# Engineering an antibody Fv against translation initiation factor IF-2

The target was bacterial translation initiation factor IF-2: MEIRLYSVIYKAIEEVRDAMEGMLSPEIKEEITGTAEVLQTYHISKVGTIAGCMVREGRIKRGSKVRLIRDGIVVYTGDLASLKRFKDDVKDVVAGYECGLSIAGYNDVRVGDMVEGFEEVEVKKTLSAANTPS

The starting Fv, numbered sequentially along each chain, was: VH: QVQLVQSGAEVKKPGASVKVSCKASGYTFTSYDTHWVRQAPGQGLEWMGYIIPSSQFIKYNEKFKGKATMTSDTSASTAYMELSSLRSDDTAVYYCARREFGEGGMDYWGQGTTVTVSS VL: DIVMTQSPSTLSASVGDRVTITCKASQSVSKALAWYQQKPGKAPKLLISDATDLESGVPSRFSGSGSGTEFTLTISSLQPDDFATYFCQQYYIPPLTFGQGTKLEIK

All structures and binding changes were computed predictions, not measurements.

## CDR-H3 and the neighbouring VL loops

The first mutant was VH R99T + VL Y91F. The arginine had grazed target F86 and E98, while the tyrosine lay against F86. The predicted effect was much weaker binding, so the starting design remained the reference. The mutant could not be placed reliably on the target, leaving no contacts to explain the loss.

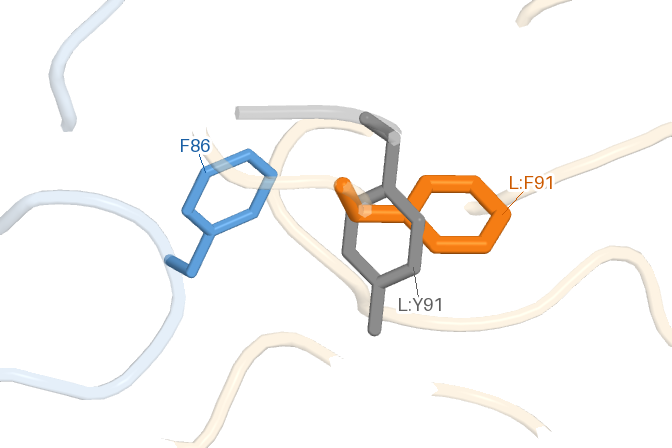
VL Y91F beside target F86, with the old side chain gray, the new one orange and the target blue. In every panel, a dashed line is a polar contact in that particular model; a bond that most other predictions lack is treated as absent in the text.

Next came VH F101I + VL Y92R. The phenylalanine had covered target L39, G52, C53 and E98; the tyrosine touched target R85 and Y97, with a backbone hydrogen bond to R85. The computed verdict was a large loss. No dependable complex emerged, although removing two aromatic rings plausibly cost much of the packing.

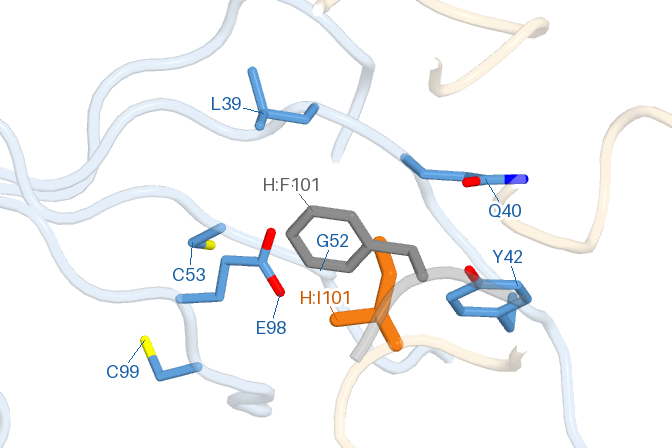
VH F101I among target L39, G52, C53 and E98.

VH E103Y + VL A32D replaced a glutamate resting on target K87 and an alanine resting on target F86. This mutant was predicted to engage the target far less tightly than the reference. Its position was again uncertain, so a penalty for placing charge beside the F86 ring was only a conjecture.

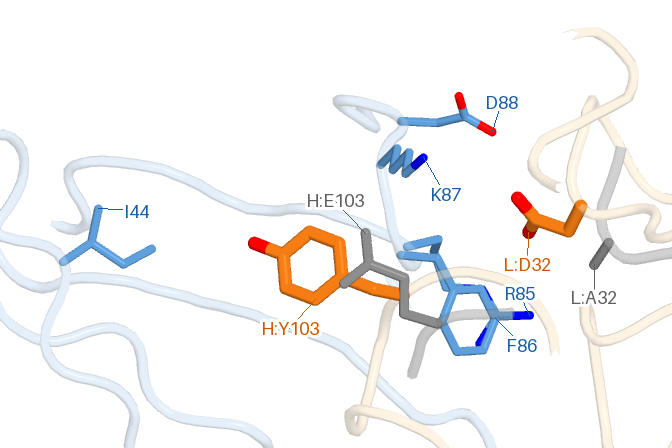
VH E103Y + VL A32D near target R85, F86, K87 and D88.

## CDR-H2 and the contacts around target F86

In VH F57Y + VH G102M, the original phenylalanine had touched target L39, M54 and R56, whereas the glycine scarcely reached target F86 and E98. Predicted binding became stronger, and this mutant became the reference. VH Y57 retained L39 and M54, while VH M102 settled against target R85, F86, E98 and C99. Elsewhere, VH S54 lost its hydrogen bond to target Q40, and VH F101 lost target C53. Filling the space beside the glycine with a flexible, nonpolar side chain probably helped, although neither replacement was tested alone.

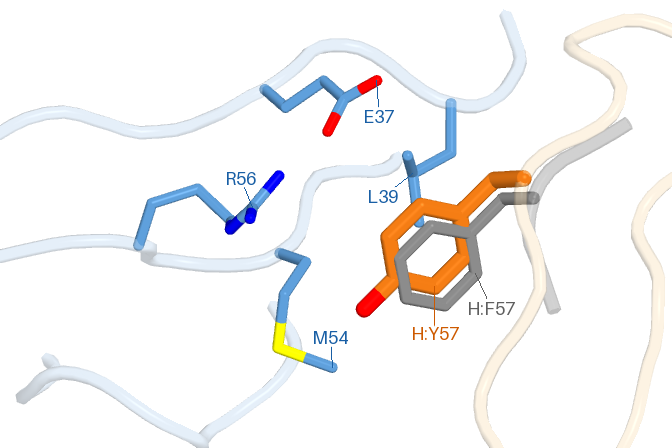
VH F57Y beside target E37, L39, M54 and R56.

VH S55V + VL A32F replaced a serine that touched target L39 and hydrogen-bonded to its backbone, together with the alanine beside target F86. The prediction was a loss, and the pair was discarded. Valine touched target L39 and V111, and phenylalanine reached target F86 and D88. The added contacts may not have repaid the hydrogen bond, which a valine side chain cannot make.

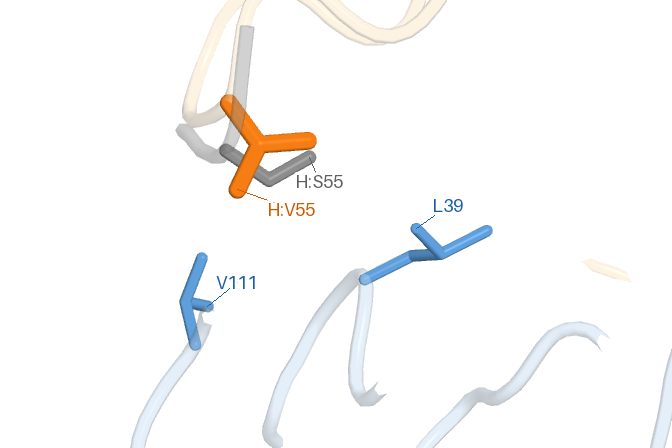
VH S55V beside target L39 and V111.

VH S54T + VL Y92I altered another serine bonded to the target L39 backbone, and the tyrosine now spanning target R85, F86 and Y97. The mutant was expected to bind less tightly than the reference. Threonine kept the bond and added one to target Q40, while VH F101 shifted from target L39 to Y42. Isoleucine preserved the backbone bond to R85 but packed only against F86, suggesting that the broad tyrosine ring was missed.

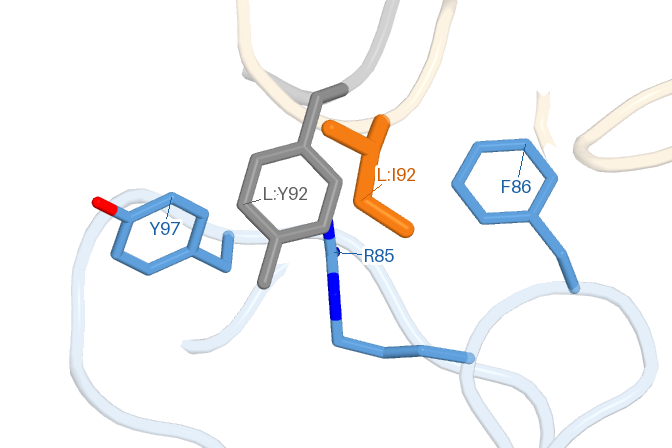
VL Y92I beside target R85, F86 and Y97.

VL D50N + VL Y91K changed an aspartate salt-bridged to target K87 and the tyrosine against target F86. Modelled binding weakened greatly. Both new residues made only glancing contact with those partners. Asparagine could not supply the opposite charge, and lysine was probably a poor neighbour for a loop presenting a hydrophobic ring and another lysine.

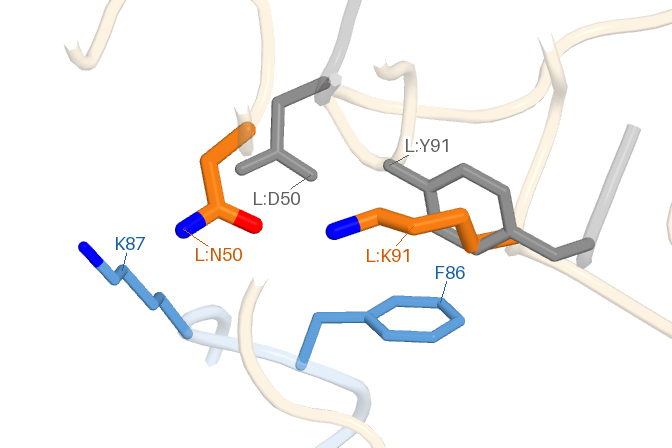
VL D50N + VL Y91K beside target F86 and K87.

In VH Y32Q + VH S55M, the CDR-H1 tyrosine had only brushed target Q40, while the serine bonded to the target L39 backbone. The computed result was a loss. Glutamine remained peripheral, and methionine lay against target E37 and L39. VH F101 gained a backbone hydrogen bond to target Y42, and VL Y92 bonded to target D88 while losing its packing against R85. However, neither VH S54 nor VH M55 bonded to the L39 backbone, a plausible cause of the decline.

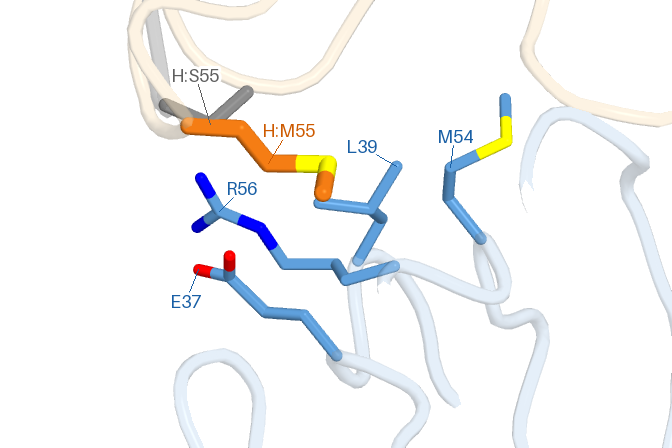
VH S55M near target E37, L39, M54 and R56, with the old binder superimposed on the new pose.

## The strands bearing target L39 and E98

VH S54Y + VL P94D replaced a serine bonded to the target L39 backbone and a proline resting against target E98. The mutant was predicted to hold the target less tightly than the reference. Tyrosine exchanged the hydrogen bond for contact with target V111, while aspartate brought negative charge close to E98, where repulsion probably contributed.

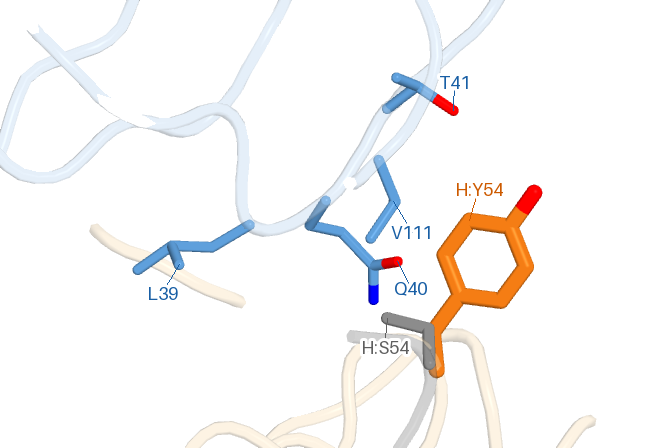
VH S54Y beside target L39, Q40, T41 and V111.

VH Y50N + VH F101H changed a tyrosine hydrogen-bonded to target E98 and the phenylalanine over target L39, G52 and E98. The expected effect was far weaker binding. Asparagine made no lasting contact. Histidine touched target Q40, G52 and E98 and supplied its own bond to E98, but left L39. That bond apparently could not compensate for a shorter side chain at one position and a more polar ring at the other.

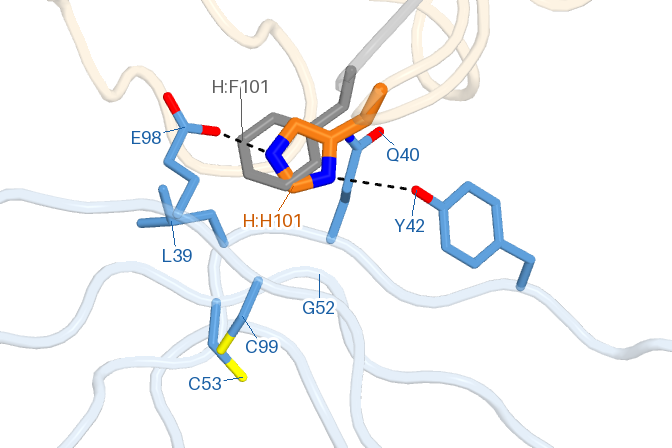
VH F101H among target L39, Q40, G52 and E98.

VH Y57K + VL Y91M replaced two tyrosines, the first against target L39 and M54, the second against target F86. The modelled verdict was a loss. Lysine kept L39 and formed a salt bridge with target E37, and VH R99 formed another with target E98, but methionine hardly reached F86. The new ion pairs seemed to be worth less than the aromatic packing given up.

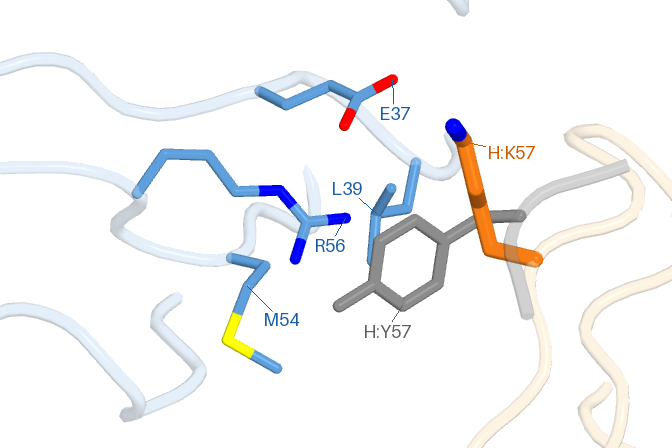
VH Y57K beside target E37, L39, M54 and R56.

## CDR-H3 between the target strands and loop

VH R99I + VH F101A altered the arginine skimming target F86 and the phenylalanine covering target L39, G52 and E98. Predicted engagement was much looser than that of the reference. No trustworthy arrangement was found, though an alanine methyl group would probably leave a gap where the ring had been.

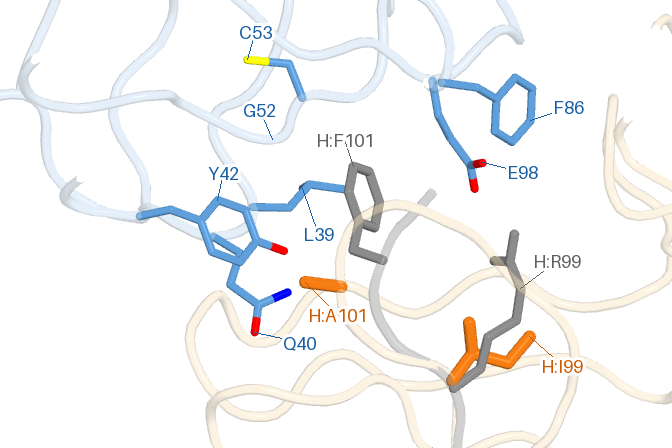
VH R99I + VH F101A near target L39, G52, F86 and E98, with the mutant superimposed on the earlier design's pose.

VH S54K + VH E103L replaced the serine bonded to the target L39 backbone and a glutamate that now scarcely met target K87. Computed binding strengthened, making this mutant the reference. Lysine gave up the L39 bond but extended along target Q40 and V111 and hydrogen-bonded to T41. Leucine joined the cluster around target F86. VH F101 regained target C53, while VH Y57 lost target M54. The gain could have come from the reach of lysine, the extra nonpolar cover on F86, or both.

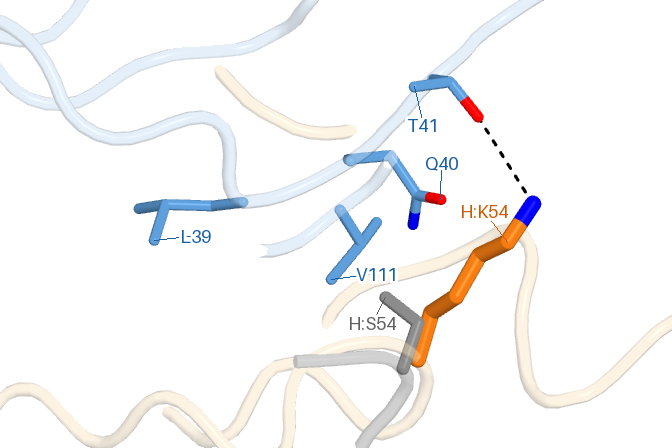
VH S54K beside target L39, Q40, T41 and V111.

VH M102W + VL Y92V changed the methionine against target R85, F86, E98 and C99, and the tyrosine across target R85, F86 and Y97. The prediction was a loss. Tryptophan added target I50, K84 and G100 but left E98, which paired with VH R99. Valine kept F86 and the backbone bond to R85 but, like isoleucine earlier, lost the packing against R85 and Y97. That loss may have been decisive, so the worth of tryptophan alone remained unknown.

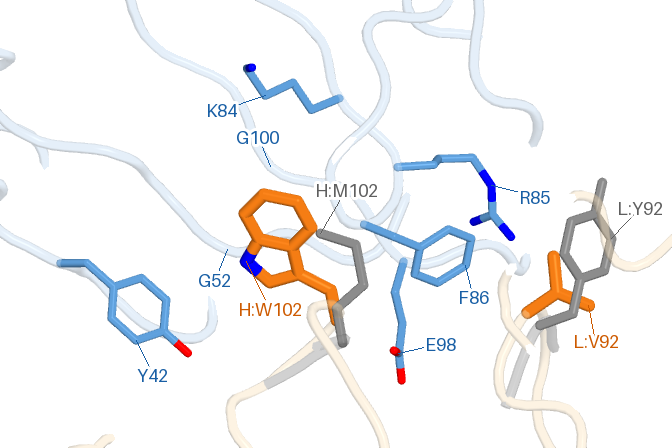
VH M102W + VL Y92V near target K84, R85, F86, E98 and G100.

## The interface as a whole

The best design carried VH S54K + VH F57Y + VH G102M + VH E103L and was predicted to bind far better than the starting Fv, with a confidently modelled interface.

Its sequence was: VH: QVQLVQSGAEVKKPGASVKVSCKASGYTFTSYDTHWVRQAPGQGLEWMGYIIPKSQYIKYNEKFKGKATMTSDTSASTAYMELSSLRSDDTAVYYCARREFMLGGMDYWGQGTTVTVSS VL: DIVMTQSPSTLSASVGDRVTITCKASQSVSKALAWYQQKPGKAPKLLISDATDLESGVPSRFSGSGSGTEFTLTISSLQPDDFATYFCQQYYIPPLTFGQGTKLEIK

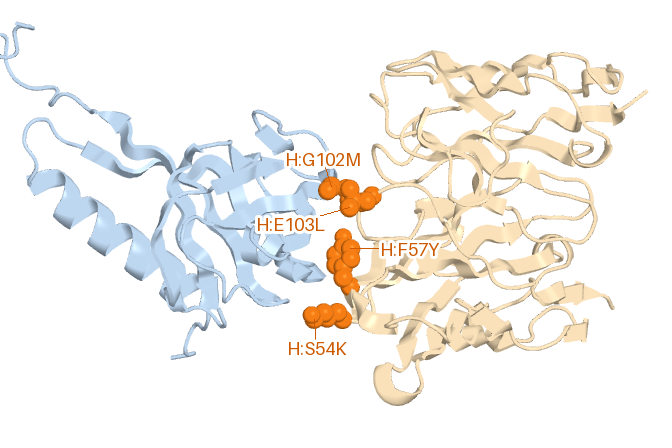
The final complex, with the target pale blue, the binder pale orange and the replaced side chains as orange spheres.

The predictions favored a binder that covered two hydrophobic centres, target L39 and F86. Around L39, this meant aromatic rings at VH 57 and VH 101, with VH I52 alongside. Around F86, it meant nonpolar methionine and leucine at VH 102 and VH 103, tyrosines at VL 91 and VL 92, and a small residue at VL 32. Polar contacts framed both patches: VH S55 bonded to the target L39 backbone, VH K54 to target T41 and VH Y50 to target E98, while acidic CDR-L2 faced target K87, through VL D53 in the final complex.

Because replacements came in pairs, each preference remained an inference. The predictions argued against removing the rings of VH F101, VL Y91 or VL Y92, making VH 55 nonpolar, neutralizing VL D50, or placing charge against target F86 or an acid beside target E98. They favored adding contacts while keeping the existing aromatic packing.